The starting design is a 118-residue nanobody directed at an HPt domain-containing protein from Paracoccaceae. It sits against a helical surface of the target, which it meets with its three CDR loops and part of its framework.

Target sequence: MGNPREAPVIDRERLQELRHEIGEEDFAEVVTMFLDEMRASLQDLRNTPAMAGQDALHGLRGSALNLGFTDFADACTKAEHRAAAGQPVDVVYLDWLFSESVSSVRTDLPATVA

Starting nanobody sequence: QVQLVESGGGLVQAGGSLRLSCAASGSISSIFLMGWYRQAPGKERELVAAILSRSGFTYYADSVKGRFTISRDNAKNTVYLQMNSLKPEDTAVYYCAARLRGRRPLYWGQGTQVTVSS

Folding the sequences together gives this model.
């Protein structure tokens, strides 16, 4: 389940909108801030019981949407619904999808973004 | 060094409004971003809204879009959070935060309590 047959959907227009609105000199710091928040939230999920984590998932979704990580945000929404229904959250899949989303936009990001 | 002083918190009924203020002082010329975080009991601190010093670009968490507005008065080095259509789930301690350029740690105010009764 969760077979990644295709690259994750990214809203590249959102990413360009962010770049234009913020300006090149601040864009790298803003993107880094969102990525760092997402990494911290994923770590929190790894450290919580499998049927908990709605707060972390909510935060992940918000940060993902700001960067245009559409498929990742959708996966976070689905995971929130599972957690609310008492079902386990597949953190391994979320970790993978996050990594694939970052890889998918790597060339669109400033080189200083980790 | 930067000091941040919040004001404007309080008790309000659902559907009501509050306006938070945060005055910045000290080495303010290097501030990259100012914003508001909130922390509800038993939850982690979350970013609510932010405004960039150079561009004026604003960011809002999804849960507050359309209801909250962040703004800035450059002459007073103060940011405001206008909170409309308040809900009980907005109940939290609200913290002003500032980030200086160079990925330095956030500077924090002491926080102001917002309580929304149903």
């Amino acid at each position: 389940m969760g077979n990644p047959r295709e690259a994750p959907v990214i809203d590249r227009e959102r990413l360009q909108e962010l770049r234009h609105e913020i300006g090149e000199e601040d864009f790298a710091e803003v993107v880094t801030m969102f990525l760092d928040e997402m990494r911290a939230s994923l770590q929190d999920l790894r450290n919580t019981p499998a049927m908990a984590g709605q707060d972390a998932l909510h935060g992940l979704r918000g940060s993902a949407l700001n960067l245009g990580f559409t498929d990742f945000a959708d996966a976070c929404t689905k995971a929130e619904h599972r957690a609310a229904a008492g079902q386990p959250v597949d953190v391994v899949y979320l970790d993978w999808l996050f990594s694939e989303s970052v890889s998918s936009v790597r060339t669109d990001l400033p080189a200083t973004v980790a | 060094q930067v000091q941040l002083v919040e004001s404007g918190g309080g008790l309000v009924q659902a559907g009501g409004s509050l306006r938070l203020s945060c005055a910045a002082s000290g080495s303010i010329s290097s501030i990259f971003l100012m914003g508001w975080y909130r922390q509800a009991p038993g939850k982690e601190r979350e970013l609510v809204a932010a405004i960039l010093s150079r561009s004026g670009f604003t960011y809002y968490a999804d849960s507050v879009k359309g209801r909250f507005t962040i703004s800035r008065d450059n002459a007073k080095n103060t940011v405001y959070l206008q909170m409309n259509s308040l809900k009980p789930e907005d109940t939290a301690v609200y913290y002003c935060a500032a980030r200086l350029r160079g990925r330095r740690p956030l500077y924090w105010g002491q926080g102001t309590q917002v309580t929304v009764s149903s």

Residues are numbered sequentially along each chain rather than by an antibody scheme, and target residues are always identified as such. All structures and outcomes, whether gains, losses or no change in affinity, are computational predictions rather than measurements.

CDR1 and CDR2 cover a hydrophobic patch formed by target Leu18, Ile22, Val30, Met33 and Phe34. Beside it, the nanobody's Arg54, Arg101 and Arg103 form salt bridges with target Glu25, Asp26 and Asp36. In the framework, Lys43 pairs with target Asp55 and Asp62 with target Arg61. Each mutant is built from, and compared with, the best design so far, called the baseline.

## Mutant 1: Phe32Ile/Tyr59Asn

Phe32 in CDR1 rests on target Asp26, Glu29 and Val30, and Tyr59 in CDR2 on target Phe34 and Asn66. Replacing them with isoleucine and asparagine is expected to reduce affinity. The mutant cannot be placed reliably on the target, so its contacts are unknown. Removing both rings may cost too much packing surface.

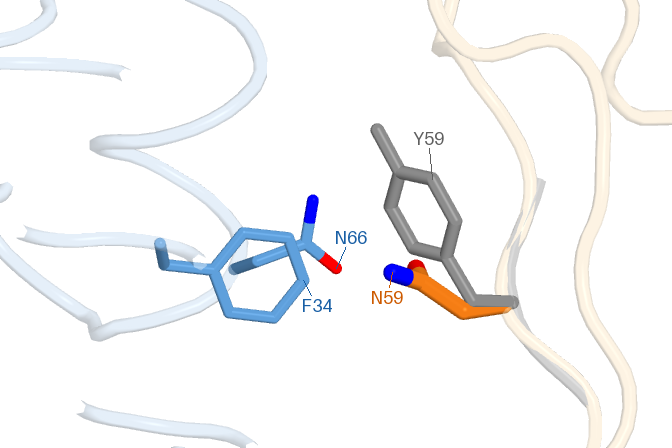
Tyr59Asn, overlaid on the earlier design's pose near target Phe34 and Asn66, with the old side chain gray, the new one orange and target residues blue. The close-ups each come from a single predicted structure, whose polar contacts are dashed; the description keeps to bonds found in a majority of the models.

## Mutant 2: Tyr59Phe

This replacement removes only the hydroxyl from the ring that touches target Phe34 and Asn66. The calculation favors it, and it enters the baseline. Phe59 keeps those contacts and also reaches target Leu18 and Val30, while Arg99 in CDR3 comes to rest on target Met33. Without a polar group that is costly to bury, the ring probably settles further into the hydrophobic patch.

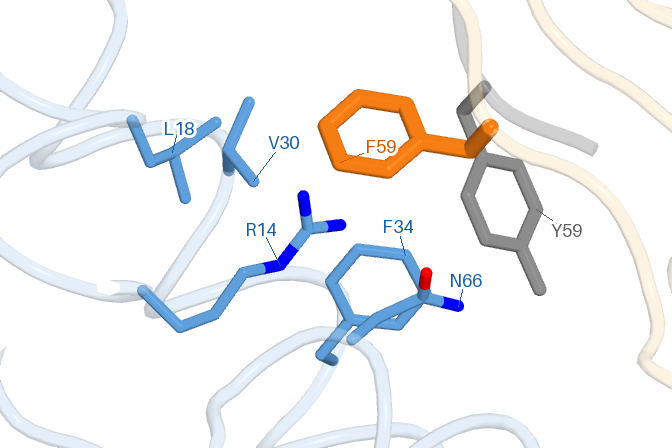
Tyr59Phe with target Leu18, Val30, Phe34 and Asn66.

## Mutant 3: Leu33Arg/Leu52Ile

Leu33 in CDR1 contacts target Met33, and Leu52 in CDR2 lies against target Ile22 and Val30. The double replacement is expected to reduce affinity sharply. Ile52 retains only target Val30. Arg33 still touches target Met33, which gains Phe59 as a neighbor but loses Arg99. A charge on this nonpolar surface, close to another arginine, is a plausible cause, although neither replacement is tested alone.

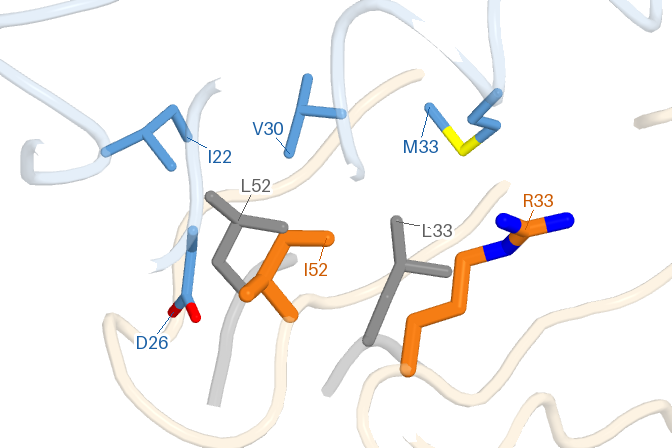
Leu33Arg/Leu52Ile with target Ile22, Val30 and Met33.

## Mutant 4: Ser55Tyr

Ser55, a small CDR2 residue touching target Ile22, is exchanged for tyrosine. The calculation strongly disfavors the change and yields no dependable binding geometry. The ring may be too large for a place where the loop approaches the target closely.

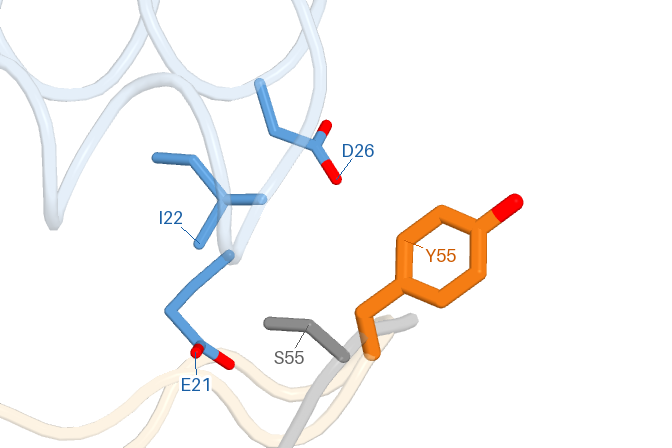
Ser55Tyr with target Glu21, Ile22 and Asp26.

## Mutant 5: Phe59Gln/Arg99Thr

In the baseline, Phe59 spans target Leu18, Val30, Phe34 and Asn66, and Arg99 leans on target Met33. Lower affinity is expected with glutamine and threonine in their places. Gln59 hydrogen-bonds to target Asn66 and still touches target Phe34, but gives up the rest, and Thr99 has no lasting contact. The lost hydrophobic packing apparently outweighs both the hydrogen bond and a new salt bridge from Arg101 to target Glu29.

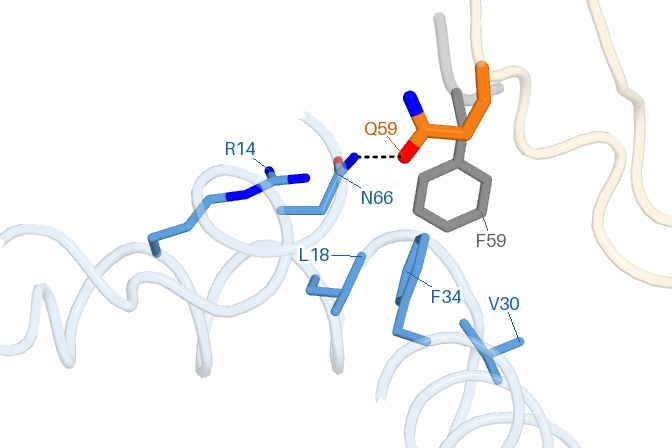
Phe59Gln with target Leu18, Val30, Phe34 and Asn66.

## Mutant 6: Phe32Leu/Leu52Ile

Both replacements keep a hydrophobic side chain, at Phe32 over target Asp26, Glu29 and Val30, and at Leu52 beside target Ile22 and Val30. The pair is expected to enhance affinity and is carried forward. Leu32 preserves the ring's contacts, Ile52 only grazes target Ile22, Asp26 and Val30, and Phe57 in CDR2 gains target Glu17. These contacts do not clearly explain the improvement. Ile52 is evidently tolerated here, which points toward Arg33 as the liability in mutant 3.

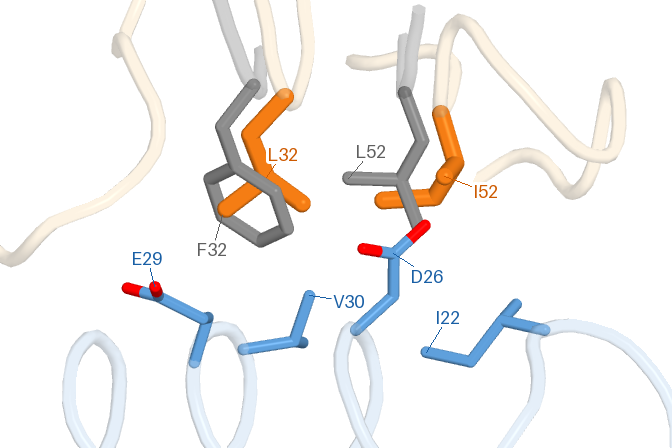
Phe32Leu/Leu52Ile with target Ile22, Asp26, Glu29 and Val30.

## Mutant 7: Leu33Val/Leu106Phe

Leu33, which lies on target Met33, is shortened, while Leu106 in CDR3, which has no persistent target contact, becomes aromatic. This combination is favored by the calculation and becomes the baseline. Val33 now just brushes target Met33, Phe106 packs against it, and Arg99 gains a salt bridge to target Asp36. Methionine pairs well with aromatic rings, and the smaller valine may make room for one, but the two effects cannot be separated.

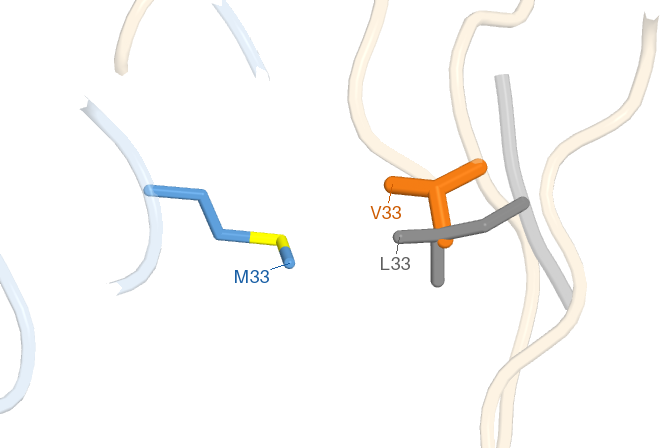
Leu33Val with target Met33.

## Mutant 8: Arg54Ile

Arg54 in CDR2 forms salt bridges with target Glu25 and Asp26. Isoleucine at this position is expected to reduce affinity substantially. It makes only glancing contact with target Asp26, and although Phe57 picks up target Arg14, the loss of charge pairing probably dominates.

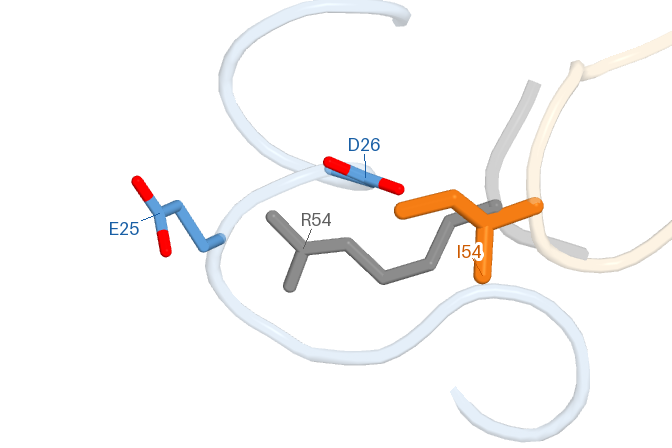
Arg54Ile with target Glu25 and Asp26.

## Mutant 9: Arg54Val

Valine takes the place of the same arginine, the partner of target Glu25 and Asp26. It is heavily disfavored by the calculation. Like isoleucine, it scarcely reaches target Asp26, which suggests that this acidic site needs length and positive charge more than a different nonpolar shape.

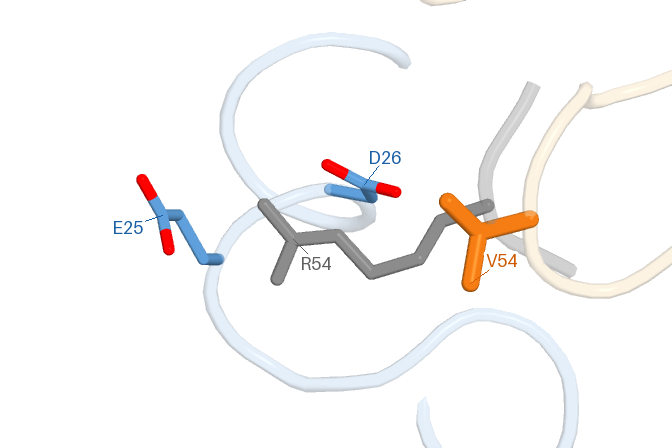
Arg54Val with target Glu25 and Asp26.

## Mutant 10: Ser55Arg/Arg104Thr

Ser55 touches target Ile22, while Arg104 in CDR3 by now lies on target Thr32 and pairs with target Asp36. A large drop in affinity is expected when both are replaced. Thr104 loses its hold on the target. Arg55 contacts target Ile22 and Gly23 and hydrogen-bonds to the backbone of target His20, and Ser53 bonds to the backbone of target Ile22. Phe59, however, leaves target Leu18 and Val30, so a shift of CDR2 and the lost salt bridge may both contribute.

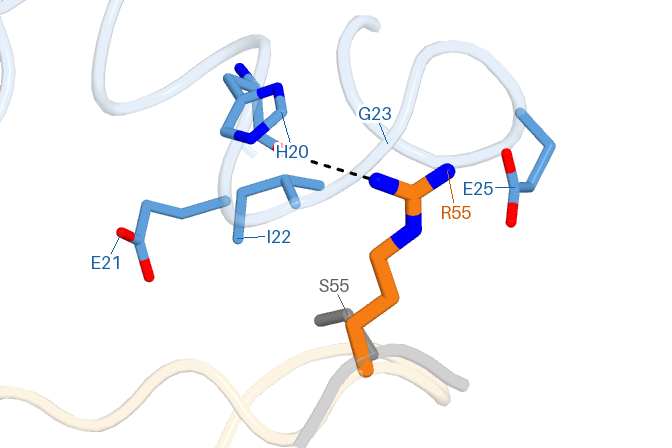
Ser55Arg with target His20, Ile22 and Gly23.

## Mutant 11: Arg101Asn

Arg101 in CDR3, which forms a salt bridge with target Asp26, becomes a shorter, neutral residue. The replacement is expected to reduce affinity greatly. Asn101 makes only marginal contact with target Glu29, and Arg54 now packs against target Asp26. Polarity alone seems a poor substitute for positive charge among these carboxylates.

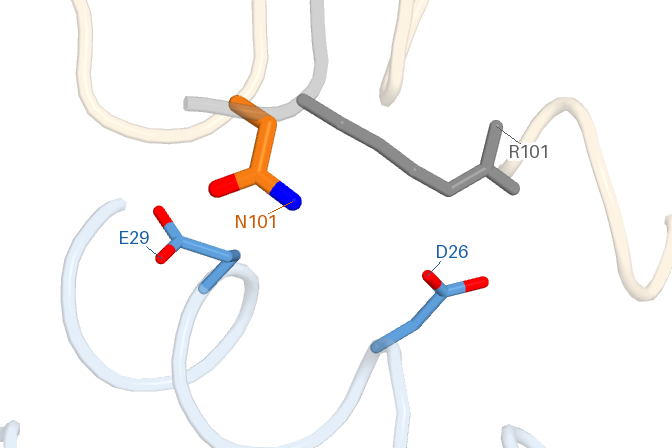
Arg101Asn with target Asp26 and Glu29.

## Mutant 12: Arg99Lys/Phe106Pro

Arg99 and Phe106 both lie against target Met33, and Arg99 also pairs with target Asp36. The calculation disfavors the lysine and proline combination. Lys99 stays on target Met33 but moves its salt bridge to target Glu29, and Pro106 makes no sustained contact. Loss of the aromatic ring is a likely factor, though the changed pairing or a more constrained loop could also matter.

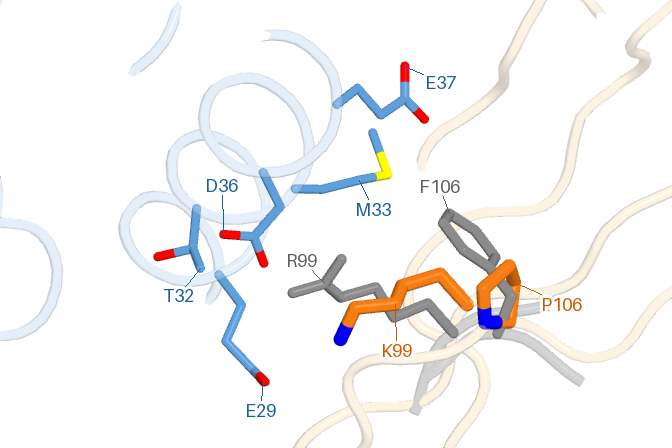
Arg99Lys/Phe106Pro with target Glu29, Met33 and Asp36.

## Mutant 13: Ser55Arg

Here the serine beside target Ile22 becomes arginine with Arg104 left intact. On its own, this replacement is expected to reduce affinity markedly. Arg55 again bonds to the backbone of target His20 and lies along target Glu21, Ile22 and Gly23. Meanwhile Arg54 loses its salt bridge to target Asp26, and Phe59 withdraws from target Leu18 and Val30. The long side chain appears to gain local contacts by displacing more valuable ones.

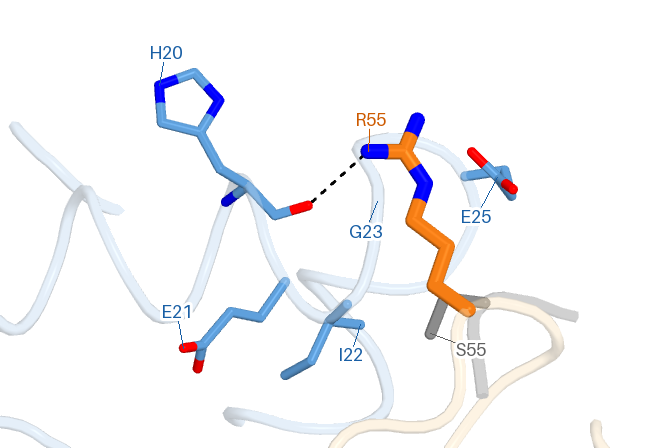
Ser55Arg with target His20, Glu21, Ile22 and Gly23.

## Mutant 14: Arg54Gly/Arg101Phe

Both of these arginines pair with target Asp26, and Arg54 also pairs with target Glu25. Their joint replacement is strongly disfavored by the calculation, which finds no reliable arrangement of the complex. The result is consistent with the single replacements at these positions, since neither glycine nor phenylalanine can complement the acidic cluster.

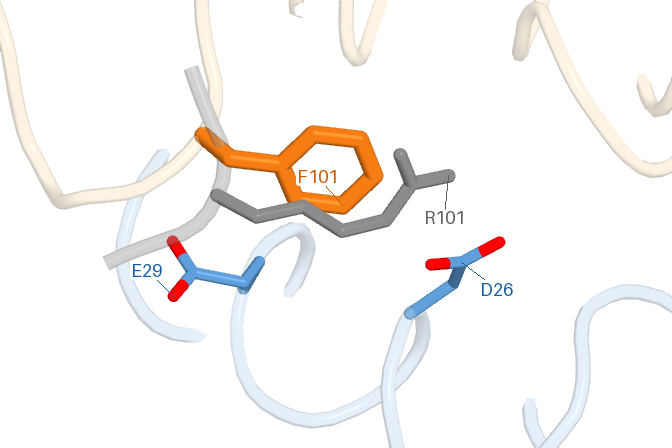
Arg101Phe with target Asp26 and Glu29.

## Mutant 15: Phe59Tyr/Phe106Ala

This mutant restores the hydroxyl to Phe59, which covers target Leu18, Val30, Phe34 and Asn66, and removes the Phe106 ring from target Met33. Affinity is expected to fall. Tyr59 keeps only target Phe34, Ala106 has no stable contact, and Arg99 loses its salt bridge to target Asp36. The retreat of the tyrosine agrees with mutant 2, while the cost of the alanine is not isolated.

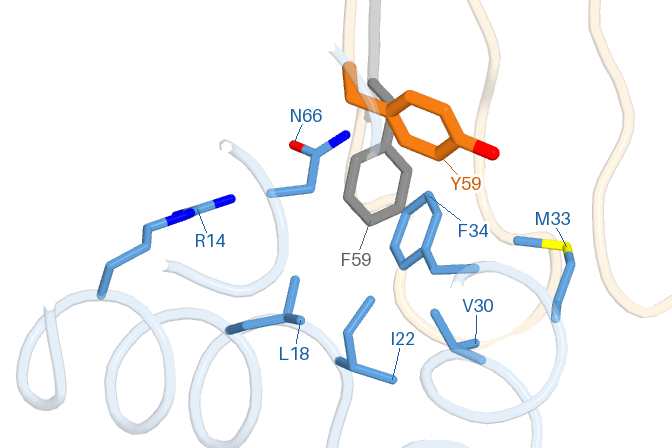
Phe59Tyr with target Leu18, Val30, Phe34 and Asn66.

## Mutant 16: Ser55Lys

Lysine replaces the serine that touches target Ile22. The calculation disfavors it by a wide margin. Lys55 reaches target Gly23 and the backbone of target His20, but contact with target Ile22 is lost and Phe59 lifts off target Val30. Since tyrosine, arginine and lysine all fare poorly here, size is a likelier common cause than charge.

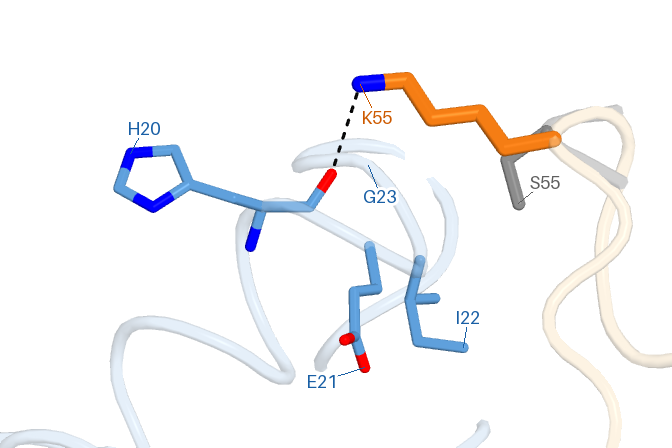
Ser55Lys with target His20, Ile22 and Gly23.

## The final design and the target's preferences

The best design overall is mutant 7, which carries Phe32Leu/Leu33Val/Leu52Ile/Tyr59Phe/Leu106Phe relative to the start. These replacements together are expected to enhance affinity greatly, although the modelled interface is only moderately certain.

Final nanobody sequence: QVQLVESGGGLVQAGGSLRLSCAASGSISSILVMGWYRQAPGKERELVAAIISRSGFTFYADSVKGRFTISRDNAKNTVYLQMNSLKPEDTAVYYCAARLRGRRPFYWGQGTQVTVSS

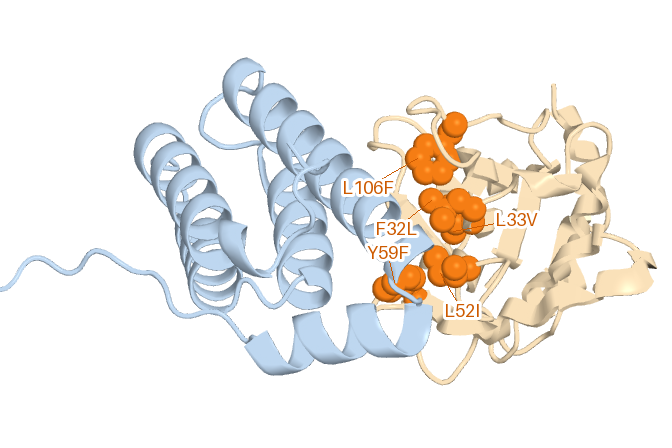
The whole final complex, with the target pale blue, the nanobody pale orange and side chains that differ from the start as orange spheres.

The predictions favor nonpolar side chains over the target's hydrophobic patch. The clearest case is phenylalanine at nanobody position 59, covering target Leu18, Val30 and Phe34. Leu32 with Ile52 around target Val30, and Val33 with Phe106 at target Met33, are supported only as pairs. Phe57 also packs on target Leu18 and Ile22, but is never varied.

Along the acidic edge, the predictions favor keeping Arg54 and Arg101 opposite target Glu25 and Asp26. Arg99 and Arg104 pair with target Asp36, though their individual value is less certain. Position 55 is best left small, as serine.

The changes to avoid are neutral residues at positions 54 and 101, long or bulky ones at 55, polar groups at 59 and probably a positive charge at 33. On this target, a new hydrogen bond is not expected to repay the loss of hydrophobic packing or an established salt bridge.